The target is an acyl carrier protein from Streptomyces.

Target sequence: MEELRLLPEHERRELVETLVVEEFRSALFMTPQDEFPLDTGFLDMGLTSLRLSEVKLSLEKKLECEISTAALFGHPTAGQLIDHLCA

Starting nanobody, numbered sequentially along the chain: QVQLQESGGGLVQPGGSLRLSCTASESVRIVGPAGWYRQISGKERELVARISLLGTRIDYSDSVKGRFTITRDNTKNTVYLQMNSLKRGDTAVYYCNALVLIGDRLRGIWGQGTQVTVSS

Computed backbone of the complex, before any changes:
Amino acid sequence: MEELRLLPEHERRELVETLVVEEFRSALFMTPQDEFPLDTGFLDMGLTSLRLSEVKLSLEKKLECEISTAALFGHPTAGQLIDHLCA
Amino acid sequence: QVQLQESGGGLVQPGGSLRLSCTASESVRIVGPAGWYRQISGKERELVARISLLGTRIDYSDSVKGRFTITRDNTKNTVYLQMNSLKRGDTAVYYCNALVLIGDRLRGIWGQGTQVTVSS
């Protein structure tokens, strides 16, 4: 977590966005050519609760932080989740 | 095992140009800011140029502004430094530094360095 906290806010956001998008792309089996929508709800993209749980755990490990279930369901799009993680 | 590999260093005359490359190995992904630092003999390592992950923020030391250009190609996991109008004072070992992901861990890592010598 120290490395992430030492980044300027803009650079931290770039890193968080990149990692979040990559995890959701993987969970949705998206190809590099697929456009990832930051404002579409996770359920609307077809993400199961199991896959969402897997994304949560992977992000917690990489970002070295806790992502509560309340934070995840309270921010049901990738854009909202990124905004929350960068706050 | 080399995680960041610099290349492109060498001997060049004053006024010449060189292009440095820094490529992360297959097991390592650059996921954050990256940059070039140099160590002039007898001095501390100093920043030369730094670029954010998406290229929206770029910082140069005053001594290289207008002469050096940093770029990156995230699809090739590579950072470049174009060095133009080289001066004898640019002689140094140039190091790549990047924030990377190794497995599930974020790490700031350094390359081994590449020598740039500006001499007639």

Every structure and every effect on binding described here is a computational prediction, not a measurement.

The first step makes P33S in the binder's CDR1, T56D in CDR2 and L101G in CDR3, and the predicted outcome for engagement of the target is a loss. In the starting design, P33 rests against target L7 and E11, T56 hydrogen-bonds to target H10 and E14, and L101 lies against target K62. The variant cannot be placed reliably on the target. Removing nonpolar surface and putting an acid beside E14 could both hurt, but the effects cannot be separated. The starting design remains the template, the best design so far on which the next step builds.

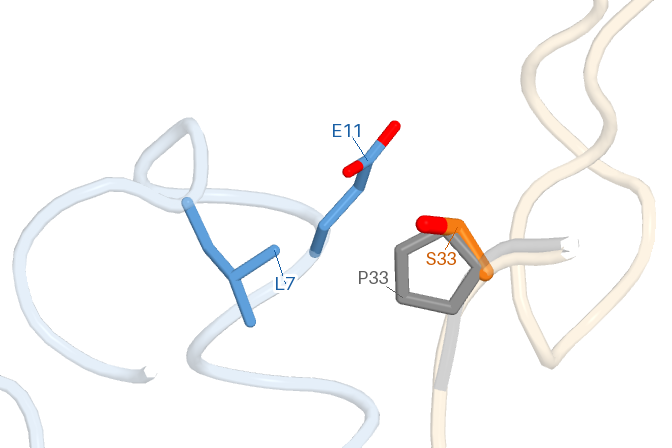
P33S near target L7 and E11, overlaid on the earlier design's pose, with the old side chain gray, the new one orange and target residues blue. In every panel, a dashed line is a polar contact in that particular model; some don't hold up in repeat predictions, and the text doesn't count them.

Given V31F in CDR1, the variant is expected to far surpass the template in binding the target. The valine only grazes target L15, whereas the phenylalanine packs against L15, T18 and L19 on a target helix. Binder L53 also reaches L15, while binder P33 loses touch with target E11. The likely explanation is that the ring covers a largely hydrophobic patch that valine is too short to reach. V31F enters the template.

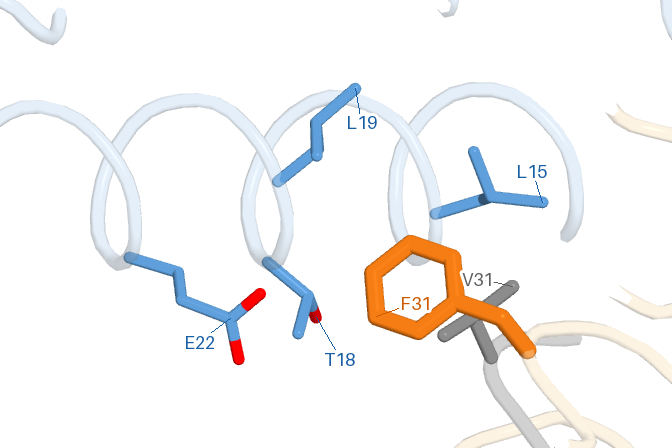
V31F with target L15, T18, L19 and E22.

The next step combines S52Y and T56H in CDR2 with R107Y in CDR3, and the computed binding call is a large loss. In the template, binder S52 fits against target E11, and both S52 and T56 hydrogen-bond to target E14. Binder R107 only brushes target E3. No dependable pose emerges for the variant. Rings may be too bulky to replace the small hydroxyl side chains around E14, though no single substitution can be blamed. The template is kept.

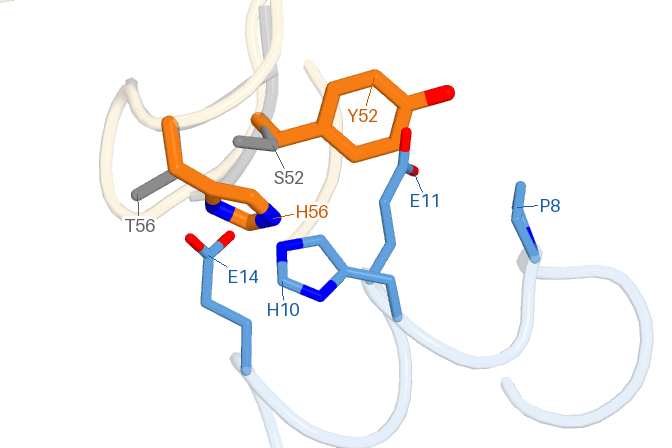
S52Y and T56H, overlaid on the earlier design's pose, with target P8, H10, E11 and E14.

What is modeled next is P33A with R107K, and the pair appears to impair binding severely. Binder P33 had packed on target L7, and R107 had been marginal to the interface near target E3; the variant's placement is uncertain. Since the lysine preserves the charge, one suspects the loss of proline, which may brace CDR1, but that is not tested alone. Neither substitution is retained.

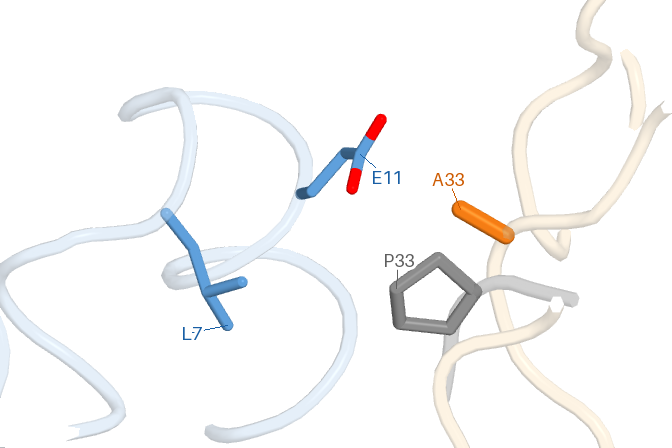
P33A with target L7 and E11.

With L99F in CDR3, the predicted hold of the binder on the target is essentially unchanged. The leucine packs on target E3, and the phenylalanine extends that contact to target L4, L7 and L15. Elsewhere, binder P33 regains target E11, binder D104 makes a backbone hydrogen bond with target K62, and binder D59 is no longer close to the like charge of E11. However, binder S52 stops packing on E11 and binder L53 on L15. The gains and losses may cancel, so a wider contact need not mean a better design. The template keeps L99.

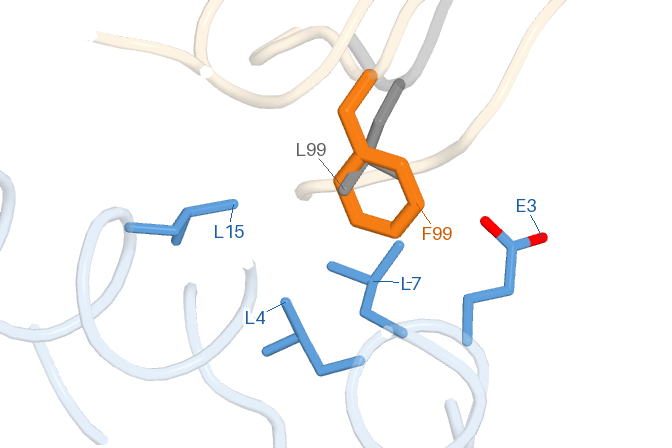
L99F with target E3, L4, L7 and L15.

For F31R together with G108A in CDR3, the calculations indicate that complex formation is disfavored. The arginine gives up the ring's packing on target L15, T18 and L19 and forms a salt bridge with target E22, while binder R29 loses its own bridge to that glutamate. Binder L53 shifts its packing from target L15 to E14. The alanine, like the glycine, hardly meets target E3. The variant thus seems to sacrifice hydrophobic burial merely to exchange one salt bridge for another, although G108A may contribute. The template stands.

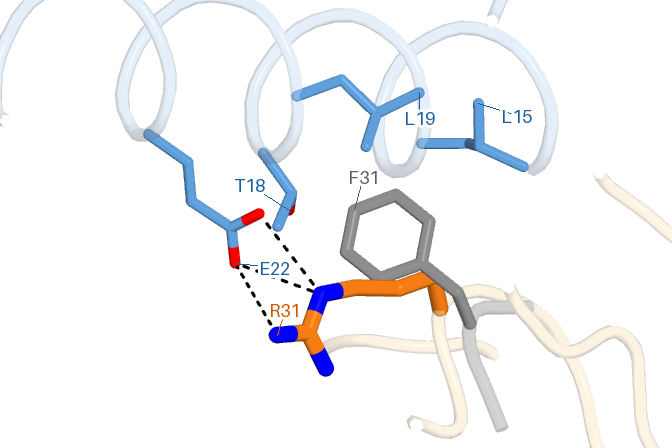
F31R with target L15, T18, L19 and E22.

The outcome of R57N in CDR2 and D104L in CDR3 is no real change in predicted engagement. Binder R57 scarcely reaches target E11, whereas the asparagine packs on target H10 and E11 and hydrogen-bonds to E11. The leucine keeps the aspartate's contact with target K61 and adds packing and a backbone hydrogen bond with K62. The contacts do not explain why these additions bring no benefit, and neither substitution is carried forward.

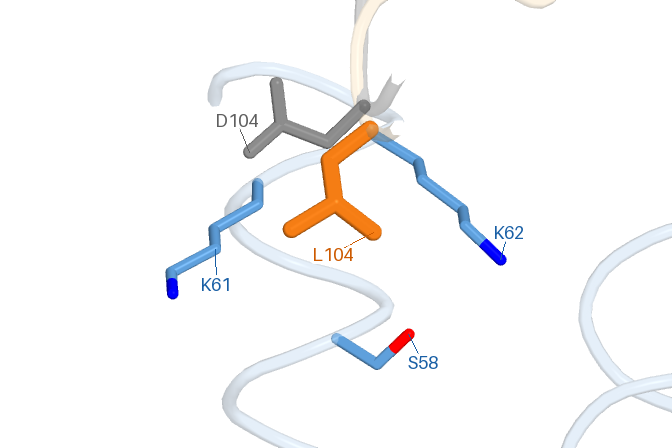
D104L with target S58, K61 and K62.

Given L53N in CDR2 and R105H in CDR3, the variant is expected to fall short of the template. The asparagine keeps the backbone hydrogen bond to target E14 and the contact with L15, but lacks the leucine's packing on T18. The histidine loses the arginine's salt bridge to target E64. Binder L106 newly meets target L4, evidently without making up the difference. Either the lost packing or the lost charge pair could be responsible, and the template is unchanged.

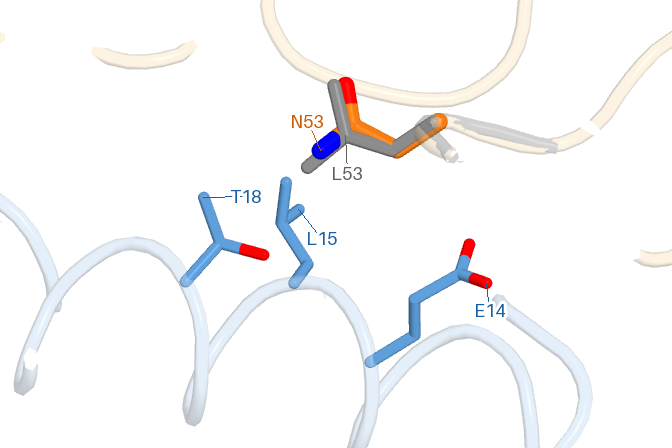
L53N with target E14, L15 and T18.

The binding call for F31W, as computed, is a large loss. The tryptophan still packs on target T18 and L19, but it gives up L15 and reaches E22 instead. Because this substitution is made alone, it shows that a larger aromatic is not automatically better here. The indole probably fits the patch poorly and sits toward its charged edge. F31 stays.

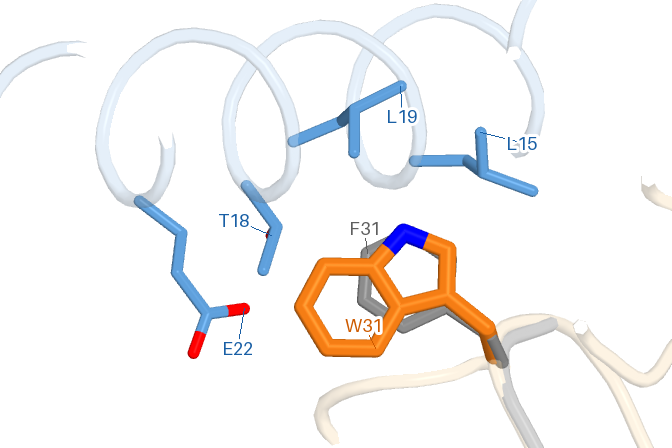
F31W with target L15, T18, L19 and E22.

The following step models G32F in CDR1 with L99Y, and binding appears greatly impaired. In the template, binder G32 makes only glancing contact with target L15, and L99 packs on target E3. The variant finds no convincing pose. Since phenylalanine is tolerated at 99, ring bulk there is an unlikely explanation by itself. The tyrosine hydroxyl may be unwelcome, or the loop may need glycine's small size and flexibility at 32. Both substitutions are dropped.

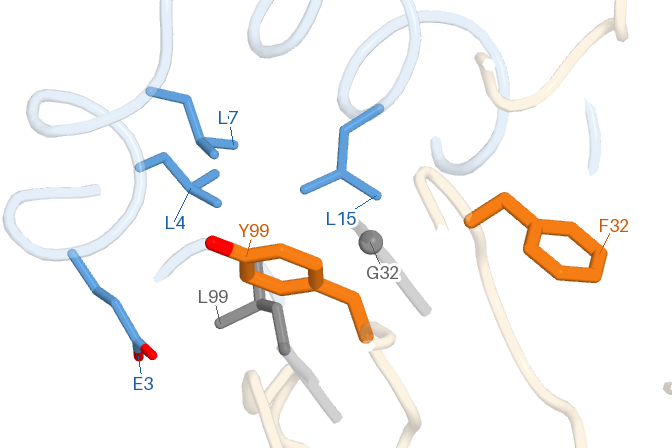
L99Y and G32F with target E3, L4, L7 and L15.

With F31W, G32R and L53K, the modeled hold on the target loosens sharply. Binder F31, G32 and L53 all lie at or near target L15, with F31 and L53 also covering T18, and the variant has no well-defined position on the target. F31W is already damaging alone, so little can be concluded about the added positive charges, except that they do not rescue it despite the nearby glutamates. The template carries on.

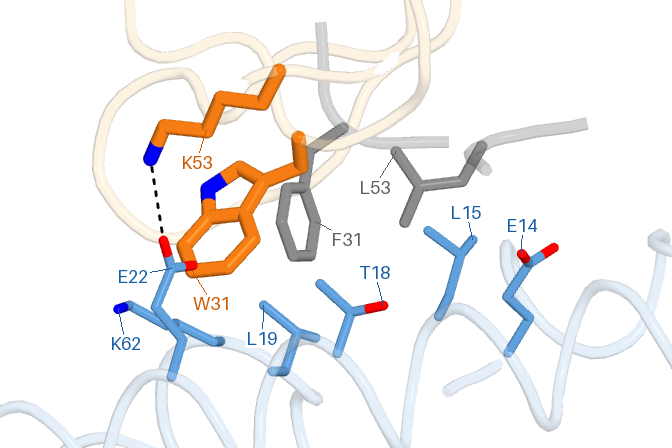
F31W and L53K with target E14, L15, T18, L19, E22 and K62.

Calculations on F31Y with L53I indicate that the pair strongly disfavors complex formation. Both substitutions look conservative, yet they alter the binder residues that share target L15 and T18, and no trustworthy pose results. A hydroxyl on the ring may be costly to bury, and isoleucine's branching near the backbone may disturb the hydrogen bond from position 53 to target E14. Neither idea is tested separately, and the template is retained.

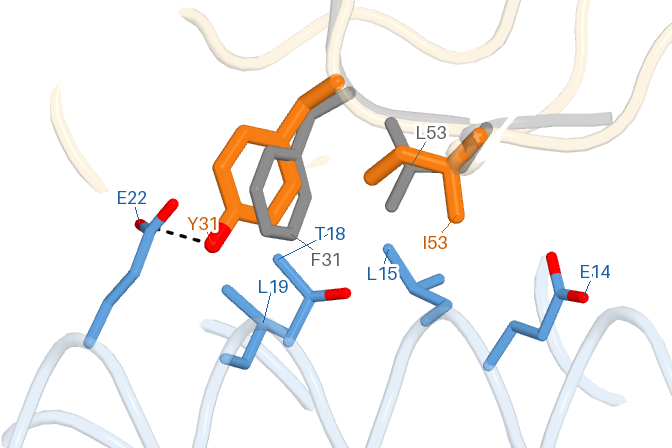
F31Y and L53I with target E14, L15, T18, L19 and E22.

For S52A with L53S, the predicted outcome for engagement is a large loss. The alanine cannot make the serine's hydrogen bond to target E14 and only skims E11. The new serine at 53 does hydrogen-bond to E14, but the leucine's packing on target L15 and T18 is gone. Together these changes suggest that CDR2 needs polar anchoring and nonpolar cover side by side. The template keeps S52 and L53.

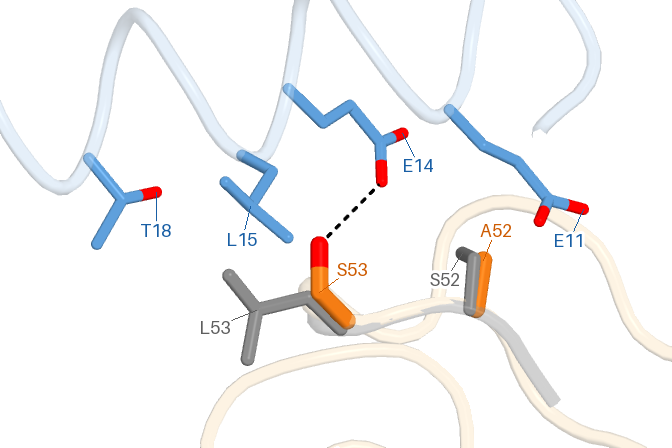
L53S and S52A with target E11, E14, L15 and T18.

Given D59I in CDR2 with L99F and G108N in CDR3, the variant is expected to surpass the template. The isoleucine makes no lasting target contact but removes a negative charge near target E11. F99 packs on target M1 and L7 as well as E3, and N108 packs on E3 and makes a backbone hydrogen bond to it, where the glycine hardly touched. The shifts at binder P33, S52, L53 and D104 seen with L99F alone recur, and binder L106 meets target L4. Since L99F alone is neutral, the gain presumably requires one or both of its partners. All three substitutions join the template.

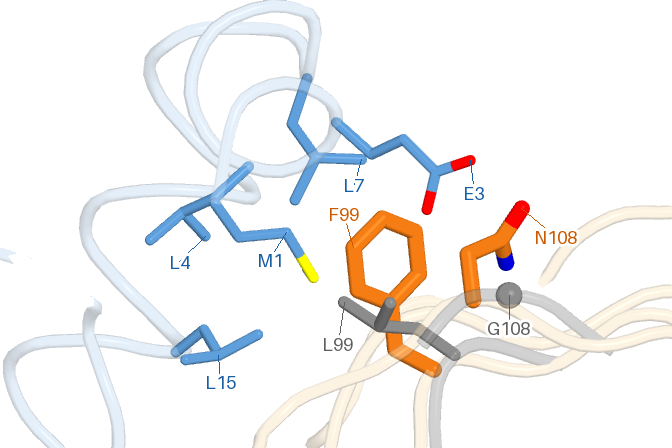
L99F and G108N with target M1, E3, L4, L7 and L15.

The computed call for F99D is a large loss of binding. The ring had lain against target M1, E3 and L7, and with aspartate the complex can no longer be modeled with confidence. A short, charged side chain would leave that nonpolar surface uncovered and probably repel E3. This fits the tolerance of both leucine and phenylalanine here, and F99 is kept.

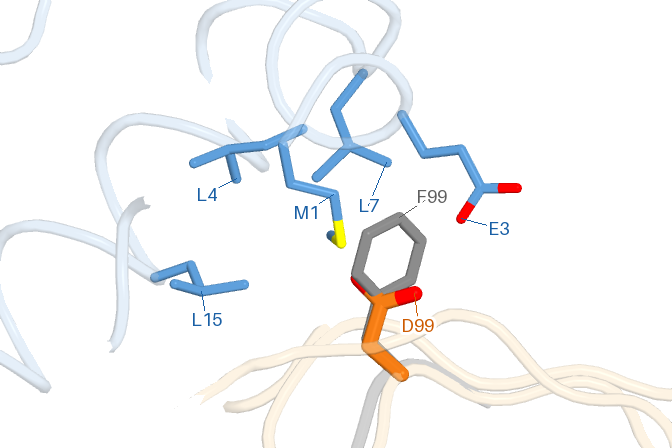
F99D, overlaid on the earlier design's pose, with target M1, E3, L4, L7 and L15.

What is modeled in this step is L101I with N108K, both in CDR3, and the pair appears to enhance binding. The isoleucine packs on target K62 as the leucine did. The lysine keeps the packing on target E3 but loses the backbone hydrogen bond. Binder S52 again packs on target E11, and binder R57 gains packing and a salt bridge there, while binder L106 leaves target L4. Extra positive charge may suit this acidic surface, although K108 shows no salt bridge and neither substitution is isolated. Both are carried forward.

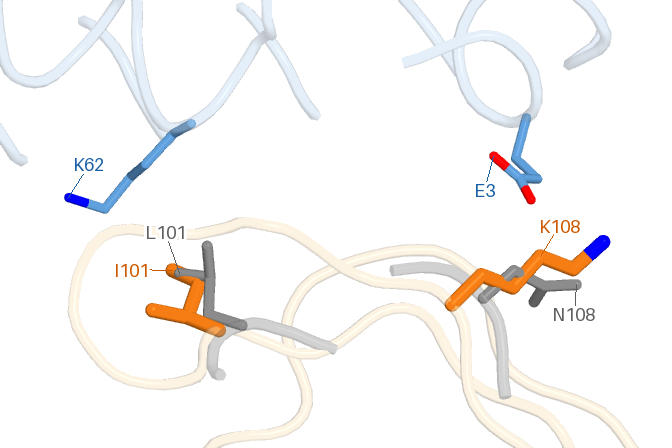
N108K and L101I with target E3 and K62.

This variant is the best overall, with a confidently modeled interface and far better predicted binding than the starting design. It carries V31F, D59I, L99F, L101I and G108K.

Final sequence: QVQLQESGGGLVQPGGSLRLSCTASESVRIFGPAGWYRQISGKERELVARISLLGTRIIYSDSVKGRFTITRDNTKNTVYLQMNSLKRGDTAVYYCNAFVIIGDRLRKIWGQGTQVTVSS

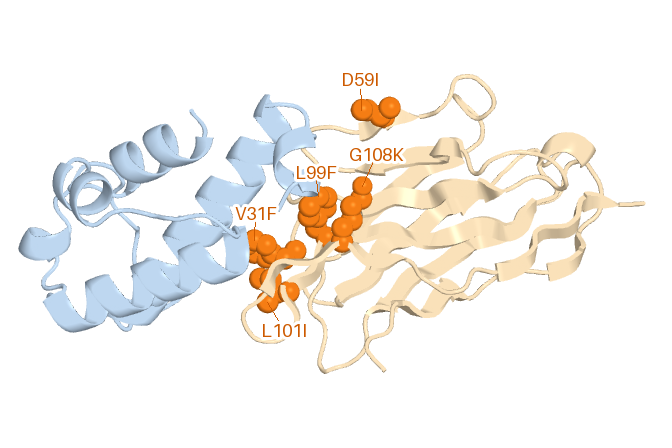
The whole final complex, with the target pale blue, the binder pale orange and the side chains that differ from the start as orange spheres.

The predictions favor a binder that covers the target's nonpolar helical surface and pairs with the glutamates around it. The clearest preference is phenylalanine at binder position 31, against target L15, T18 and L19, with leucine beside it at 53. Position 99 favors a hydrophobic side chain, and in the final design its phenylalanine spans target M1, E3, L4, L7 and L15. Binder I101 and L106 lie against target K62.

Around this core, the favored design keeps small hydroxyl side chains at binder 52 and 56 and backbone hydrogen bonds from 53 and 54, all directed at target E14. Binder R50 and R57 pair with target E11, R29 with E22 and D104 with K61, while K108 rests on E3.

The predictions argue most directly against tryptophan at binder 31 and aspartate at 99. On the weaker evidence of combined substitutions, they also discourage arginine or tyrosine at 31, bulky residues at 32, 52 or 56, and replacing P33 or L53.